The target is a bacterial VOC domain-containing protein.

Target sequence: MLISRIDHISIAVEDHARAERFFRDVLGVVPGMEGSDPITKFFWQVFSAGDLSRLEIISPTGPGSFLDGFLKSRQGGVHHITFQTPDIARAMDHLKKNGVPFFGYHEYAEWYWKELFIHPRDAFGVLIQIAEFNANDWLSNDVKLPEGTKWRVDGTETGATLTLAHPGGGKASVTLDRQEIAELIAALKKCS

Starting nanobody, numbered sequentially along the chain: EVQLQASGGGLVQAGGSLRLSCAASRSISGIFLRGWYRQAPGKQRELVASIFGEDDTYYPDSVKGRFAISRDNAENTVYLQMNSLKPEDTAVYYCNTFNLGLEDFWGQGTQVTVSS

Predicted structure:
Amino acid sequence: MLISRIDHISIAVEDHARAERFFRDVLGVVPGMEGSDPITKFFWQVFSAGDLSRLEIISPTGPGSFLDGFLKSRQGGVHHITFQTPDIARAMDHLKKNGVPFFGYHEYAEWYWKELFIHPRDAFGVLIQIAEFNANDWLSNDVKLPEGTKWRVDGTETGATLTLAHPGGGKASVTLDRQEIAELIAALKKCS
Amino acid sequence: EVQLQASGGGLVQAGGSLRLSCAASRSISGIFLRGWYRQAPGKQRELVASIFGEDDTYYPDSVKGRFAISRDNAENTVYLQMNSLKPEDTAVYYCNTFNLGLEDFWGQGTQVTVSS
């Protein structure tokens, strides 16, 4: 299997702060990790939606950015779509076997991020990024339930439901029976 | 800006060989090689060799078996080895690169002339 999920859509913009306000404050995506690359001269920032899908905003940090050509006749647009693969080496072999050109293989060992790209010429006008990474390294740590807590426990007839704030702004729940509750309490006590 | 310098062209007799090179003015990090193109007078520019992935190459039938593309990342240079040259190989040869903004960069061409 080449692709496990669609990870994010990346939108290139000239005015990062204005775009962030629009997506975060108006559309309600949740901020996550951010960074910059001084060689290619761009700033990137990822956001999460409620279903774990992500949005990325990328913007130039100065003249000579690779984004200059993309943005020269527009204030913004969809730059690429990112697909997650569990194994980029197998993905590369699969692309080769199917005669699909790709480029830009690179490993960022410090982030456990490996990537390659398929040019829009070979992908119906869409720049495709294929990446292998640990998705948890890119999640926001600031997500809370509406009541301001990271978690909630509600009793049921046969146990409890544990609800966690989801990094995408939603929630995730697991139902535990009484034996599972006892096991979780014991596990948590080992960390106290 | 990246500046591409193509060289190695010249006059050669049919059956001869030439090696073209294309050097970038700085590191090719963030700049990706597409390949070599040629353009004869009155004709459209055509691909003659491309390199993709890490080591994968493509050649059209007109040059397959005679041309070989390679690269040297330490020297920021890509090469085109042309063997068994024919008069119909006469053209200006260009190297092409691009970045993630999908802006193409073309080298200045180098003339290859194959005499019969």
């Amino acid at each position: 299997m080449l692709i496990s999920r669609i990870d994010h859509i990346s939108i290139a913009v000239e005015d990062h702060a204005r775009a962030e306000r629009f997506f975060r404050d108006v559309l309600g995506v949740v901020p996550g990790m951010e960074g910059s690359d001084p060689i290619t001269k761009f700033f990137w920032q990822v956001f999460s939606a409620g279903d774990l899908s992500r949005l990325e905003i990328i913007s130039p940090t100065g003249p000579g950015s690779f984004l200059d050509g993309f943005l020269k006749s527009r204030q913004g647009g969809v730059h690429h779509i990112t697909f997650q693969t569990p194994d980029i080496a197998r993905a590369m072999d699969h692309l080769k076997k199917n005669g699909v050109p790709f480029f830009g293989y690179h490993e960022y060992a410090e982030w456990y991020w490996k990537e390659l790209f398929i040019h829009p010429r070979d992908a119906f006008g869409v720049l495709i990024q294929i990446a292998e990474f640990n998705a948890n390294d890119w999640l926001s740590n600031d997500v809370k339930l509406p009541e301001g807590t990271k978690w909630r426990v509600d009793g049921t007839e046969t146990g409890a439901t544990l609800t966690l704030a989801h990094p995408g702004g939603g929630k995730a729940s697991v139902t535990l029976d009484r034996q599972e509750i006892a096991e979780l309490i014991a596990a948590l006590k080992k960390c106290s | 800006e990246v500046q591409l310098q193509a060289s190695g062209g010249g006059l050669v007799q049919a059956g001869g060989s030439l090696r073209l090179s294309c050097a970038a003015s700085r590191s090719i990090s963030g700049i990706f090689l597409r390949g070599w193109y040629r353009q004869a007078p009155g004709k459209q520019r055509e691909l003659v060799a491309s390199i993709f992935g890490e080591d994968d190459t493509y050649y059209p039938d007109s040059v397959k078996g005679r041309f070989a593309i390679s690269r040297d990342n330490a020297e920021n240079t890509v090469y085109l080895q042309m063997n068994s040259l024919k008069p119909e190989d006469t053209a200006v040869y260009y190297c092409n690169t691009f970045n993630l903004g999908l802006e193409d960069f073309w080298g200045q061409g180098t003339q290859v002339t194959v005499s019969s």

All structures and changes in binding described here come from computational prediction, and none was measured in the laboratory.

## Step 1: position 101

With G to M at position 101, in CDR3, the nanobody is predicted to bind worse. The glycine only grazes target residues F66, F70 and H79, and the methionine variant has no reliable placement on the target. The loop may need glycine's small size or backbone freedom here. The starting design is retained.

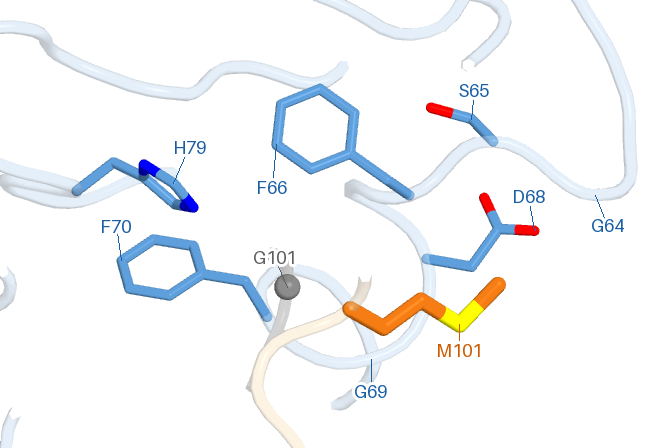
G to M at position 101 near target F66, F70 and H79, with the old side chain in gray, the new one in orange and target residues in blue. Only one of the repeated predictions is pictured each time, with dashes for its possible hydrogen bonds; the text follows the consensus of the predictions, so the two can differ.

## Step 2: position 53

Substituting G to Y at position 53, in CDR2, decreases predicted affinity. The glycine's backbone hydrogen bonds to the backbone of target F102, whereas the tyrosine variant cannot be positioned with confidence. Such a bond brings the main chains close together, which may leave little room for a ring. The substitution is dropped.

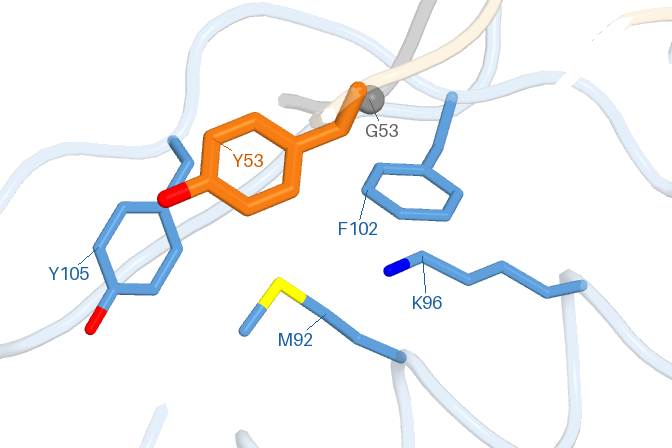
G to Y at position 53, with target M92, K96, F102 and Y105.

## Step 3: positions 98 and 100

Two CDR3 substitutions, F to L at position 98 and L to I at position 100, give a design that is predicted to bind worse. Originally, binder F98 rests against target F103 and H119. Binder L100 lies against target F66, F103 and F117, and its backbone hydrogen bonds to target H79. The variant's binding mode is uncertain. Both replacements are hydrophobic, so shape may matter on this aromatic surface, although their effects cannot be separated. Neither is kept.

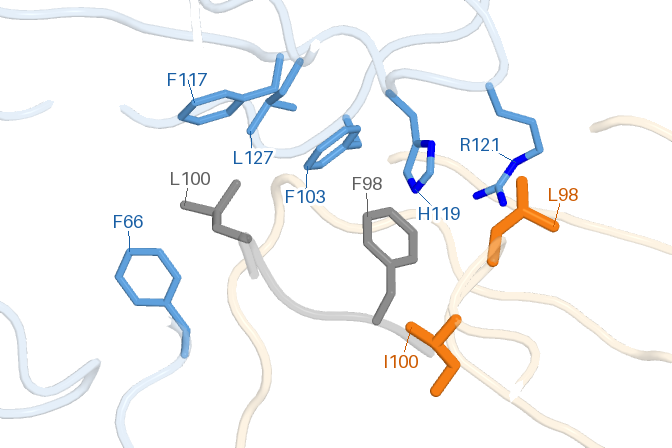
F to L at position 98 and L to I at position 100, overlaid on the earlier pose, with target F66, F103, F117 and H119.

## Step 4: positions 98 and 100

Pairing F to L at position 98 with L to F at position 100 decreases predicted affinity. The aromatic ring moves from the position facing target F103 and H119 to the one facing F66, F103 and F117, and no dependable complex emerges. Loss of the ring at 98 is common to this step and the previous one, making it a plausible but unproven cause. The starting design remains the best design so far.

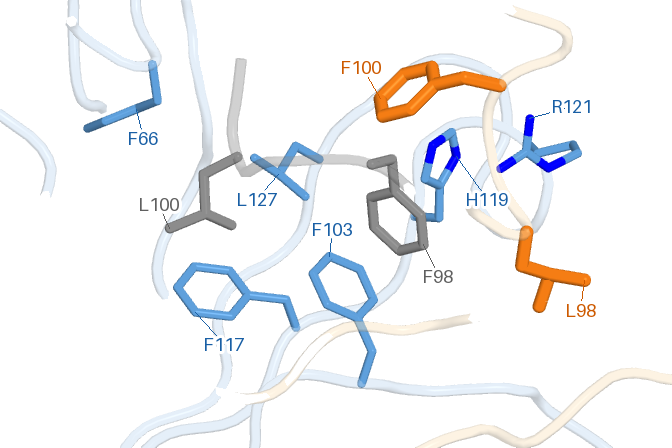
F to L at position 98 and L to F at position 100, overlaid on the earlier pose, with target F66, F103, F117 and H119.

## Step 5: positions 29 and 53

The variant with S to Y at position 29, in CDR1, and G to E at position 53 is predicted to bind worse. Binder S29 only brushes target I39, while binder G53 makes the backbone hydrogen bond to target F102. The variant's placement is unresolved. As in step 2, a side chain at 53 may crowd that pairing, but the tyrosine at 29 could also contribute. Both are discarded.

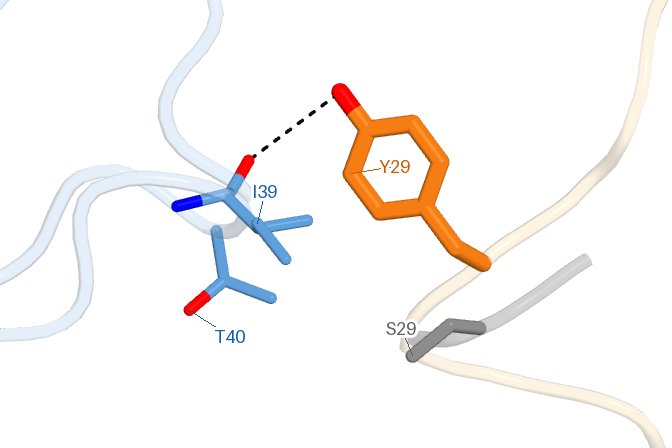
S to Y at position 29, with target I39 and T40.

## Step 6: position 30

On substituting G to L at position 30, in CDR1, predicted affinity increases greatly. Local contacts do not explain this: the glycine skims target T40, and the leucine has no consistent target partner. Instead, the nanobody shifts on the target. Binder F32 leaves target F103 and G104, binder L33 settles against target F103, and framework residue L47 meets target P101. Binder R34 no longer sits near the like charge of target R121, which now hydrogen bonds to framework residue Y37.

Leucine may favor this arrangement indirectly by restricting the shape of CDR1. This becomes the best design so far, and L30 is carried forward.

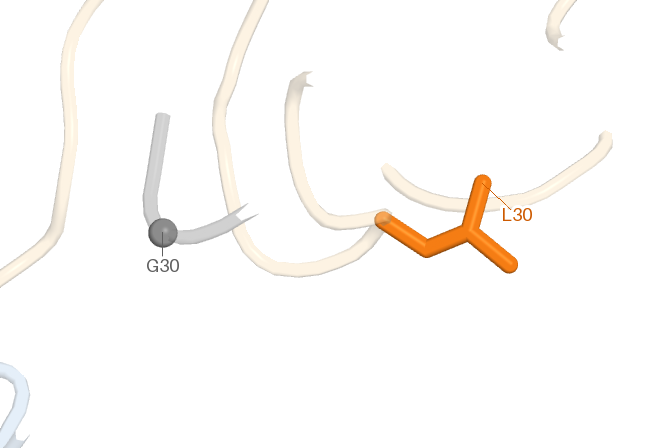
G to L at position 30, with the old binder overlaid on the new pose and no target residue near enough to draw.

## Step 7: position 98

With F to W at position 98, the design is predicted to bind much worse. In the shifted pose, the phenylalanine lies against target F103, H119 and P120, while the tryptophan variant yields no trustworthy complex. The larger ring may be hard to accommodate in the loop as it stands. F98 stays in place.

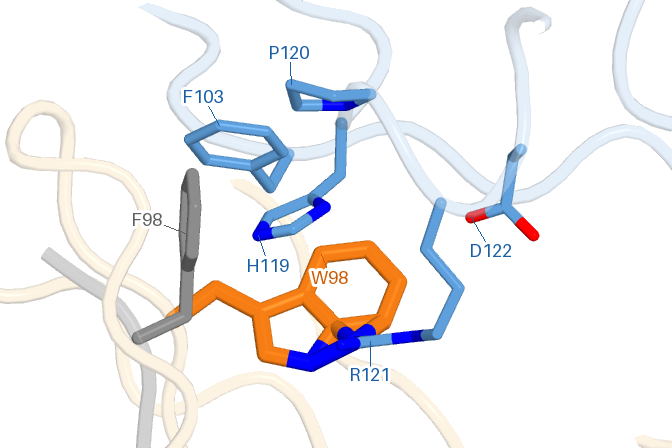
F to W at position 98, with target F103, H119, P120 and R121.

## Step 8: positions 100 and 102

Predicted affinity increases with L to F at position 100 and L to F at position 102, both in CDR3. Binder F100 keeps the leucine's contacts with target F66, F103, F117 and L127, along with the backbone hydrogen bond to H79. Binder F102 keeps those with target F70, H79 and L127 and also reaches P120. Nearby, binder F98 loses contact with target F103.

The rings probably fill this hydrophobic, largely aromatic surface more completely, although the gain cannot be assigned to either alone. Both join L30 in the best design so far.

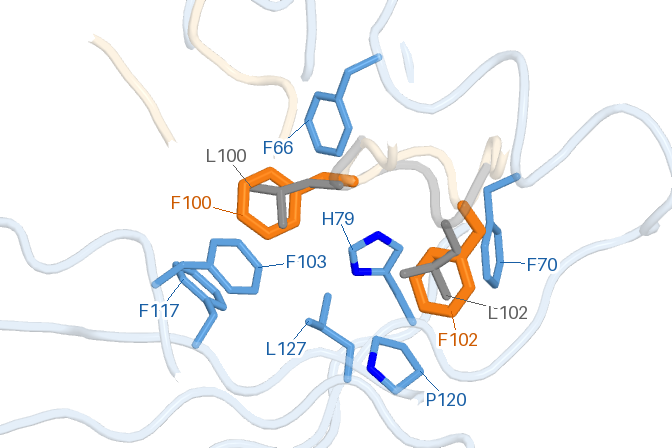
L to F at positions 100 and 102, with target F66, F70, H79, F103, F117, P120 and L127.

## Step 9: position 100

Substituting F to I at position 100 sharply decreases predicted affinity. Isoleucine still touches target F66, F103 and L127 and preserves the backbone hydrogen bond to H79, but it loses F117. Binder Y58, in CDR2, also parts from target V100. Leucine and phenylalanine both reach target F117, which suggests that isoleucine, branched close to the backbone, has the wrong shape for this site. F100 is retained.

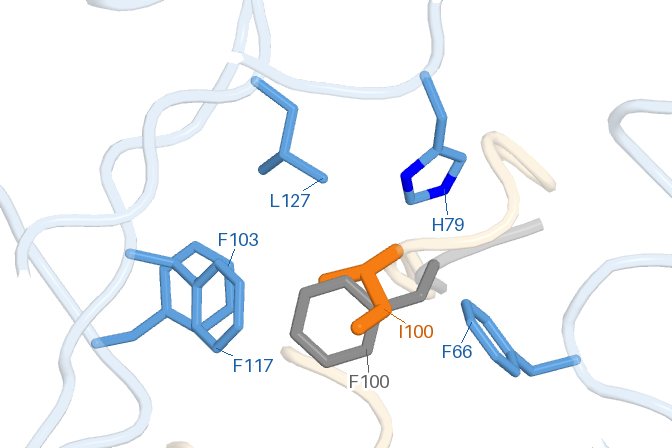
F to I at position 100, with target F66, H79, F103, F117 and L127.

## Step 10: position 100

The design with F to Y at position 100 is predicted to bind far worse. Phenylalanine sits among target F66, F103, F117 and L127, and adding a hydroxyl leaves the complex without a well-defined arrangement. That group may clash, or be buried among nonpolar side chains without a hydrogen-bonding partner. The best design so far is unchanged.

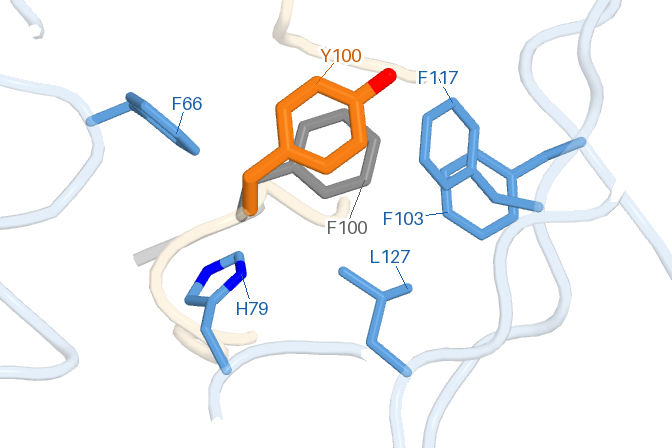
F to Y at position 100, with target F66, H79, F103, F117 and L127.

## Step 11: position 100

For F to A at position 100, the decrease in predicted affinity is large. Alanine removes the ring that contacts target F66, F103, F117 and L127, and the variant cannot be placed reliably. A methyl group presumably leaves the site mostly empty, so the backbone hydrogen bond to target H79 seems insufficient without side-chain packing. Phenylalanine is kept.

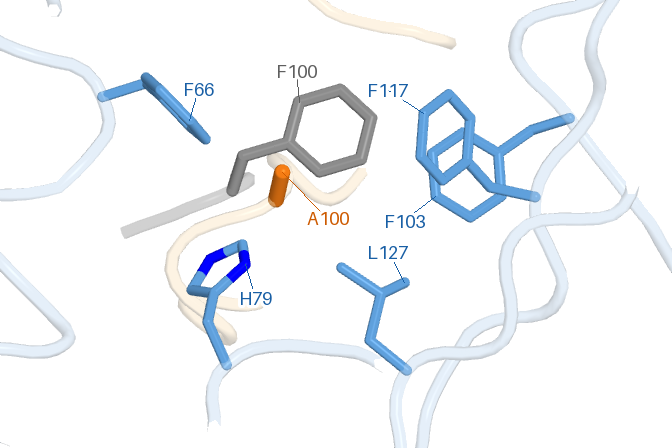
F to A at position 100, with target F66, H79, F103, F117 and L127.

## Step 12: position 56

After D to G at position 56, in CDR2, the nanobody is predicted to bind much worse. The aspartate, which formed a salt bridge with target K96 in the starting design, now hydrogen bonds to the backbone of target G104. With glycine, the binding mode becomes uncertain. Losing this polar anchor, loosening the loop, or both could be responsible. D56 is retained.

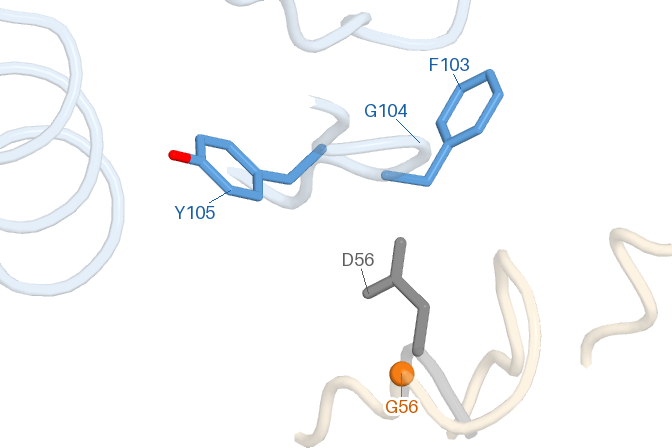
D to G at position 56, overlaid on the earlier pose, with target F103, G104 and Y105.

## Step 13: position 98

F to W at position 98, now made alongside binder F100 and F102, increases predicted affinity. The phenylalanine here touches only target H119 and P120. Tryptophan keeps these contacts, regains F103, extends to L127 and hydrogen bonds to H119, consistent with its broader ring and its NH group.

The same substitution was strongly unfavorable in step 7, when binder positions 100 and 102 held leucine. The phenylalanines may reposition the loop enough to make room for the larger ring. W98 is carried forward in the best design so far.

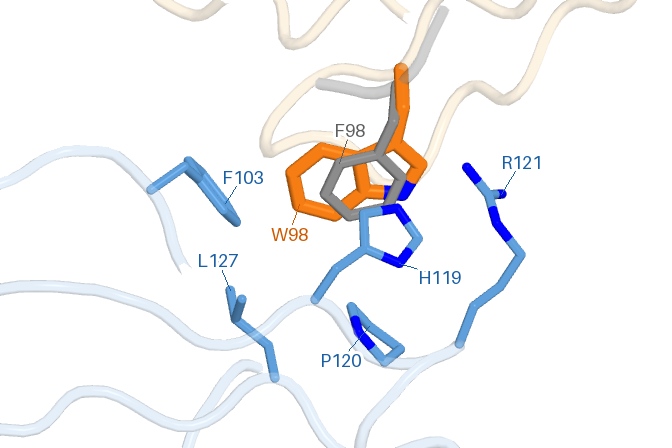
F to W at position 98, with target F103, H119, P120, R121 and L127.

## Step 14: positions 100 and 102

Combining F to I at position 100 with F to R at position 102 greatly decreases predicted affinity. Binder F100 contacts target F66, H79, F103, F117 and L127, and binder F102 covers target F70, H79, P120 and L127. Without these rings, no convincing complex forms. Arginine would bring charge to a mostly nonpolar patch, but isoleucine alone was already costly in step 9, so arginine's share is unknown. Neither is adopted.

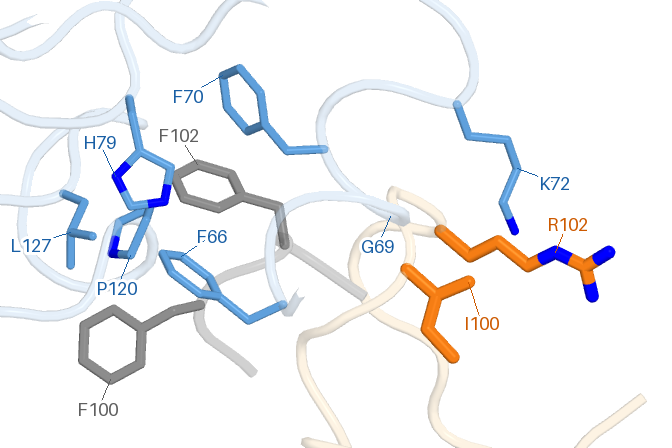
F to I at position 100 and F to R at position 102, overlaid on the earlier pose, with target F66, F70, H79, P120 and L127.

## Step 15: positions 31 and 96

With I to V at position 31, in CDR1, and N to L at position 96, in CDR3, the design is predicted to bind far worse. Valine sits against target T40, which isoleucine only grazed. Leucine cannot reproduce the asparagine's hydrogen bond to target R121 and makes only slight contact with it. The nanobody shifts, binder Y58 loses its hydrogen bond to the backbone of target G99, and binder E103 leaves target G69. Losing a polar partner for R121 is a plausible cause, though the substitutions are not tested separately. Both are dropped.

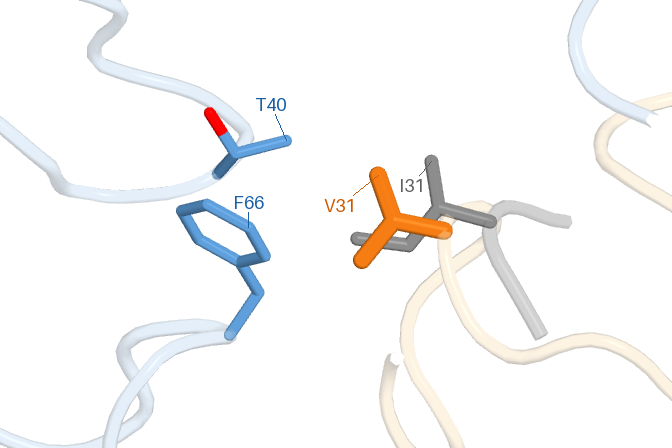
I to V at position 31, with target T40 and F66.

## The resulting design

The best design overall is that of step 13, which differs from the start by L30, W98, F100 and F102. It is predicted to bind far better than the starting nanobody, and its modelled interface is confident.

Final sequence: EVQLQASGGGLVQAGGSLRLSCAASRSISLIFLRGWYRQAPGKQRELVASIFGEDDTYYPDSVKGRFAISRDNAENTVYLQMNSLKPEDTAVYYCNTWNFGFEDFWGQGTQVTVSS

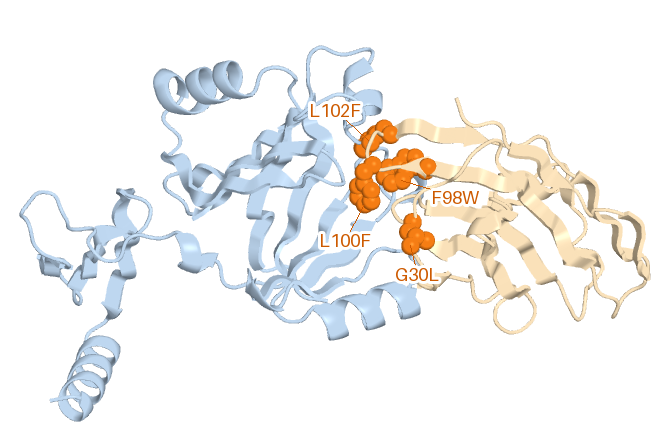
The whole final complex, with the target in pale blue, the binder in pale orange and the side chains that differ from the start as orange spheres.

The predictions favor aromatic CDR3 side chains over the surface formed by target F66, F70, H79, F103, F117, H119, P120 and L127. Binder position 100 is best served by phenylalanine, with isoleucine, tyrosine and alanine all to be avoided. Phenylalanine also suits binder position 102, and tryptophan is favored at 98 once both are present. Glycine is preferred to methionine at binder position 101, where the final backbone hydrogen bonds to target F66 and F70.

Around this core, the predictions favor polar or acidic partners for target R121, supplied by binder Y37, N96 and D104, and hydrogen bonds from binder D56 and Y58 to the backbone of target G104 and G99. Binder L33, L47 and F52 add hydrophobic packing along target P101, F103 and G104, and leucine at binder position 30 appears to support the pose indirectly. The models caution against removing the polar anchors, and against bulk at binder position 53, although that was tested only in the starting pose.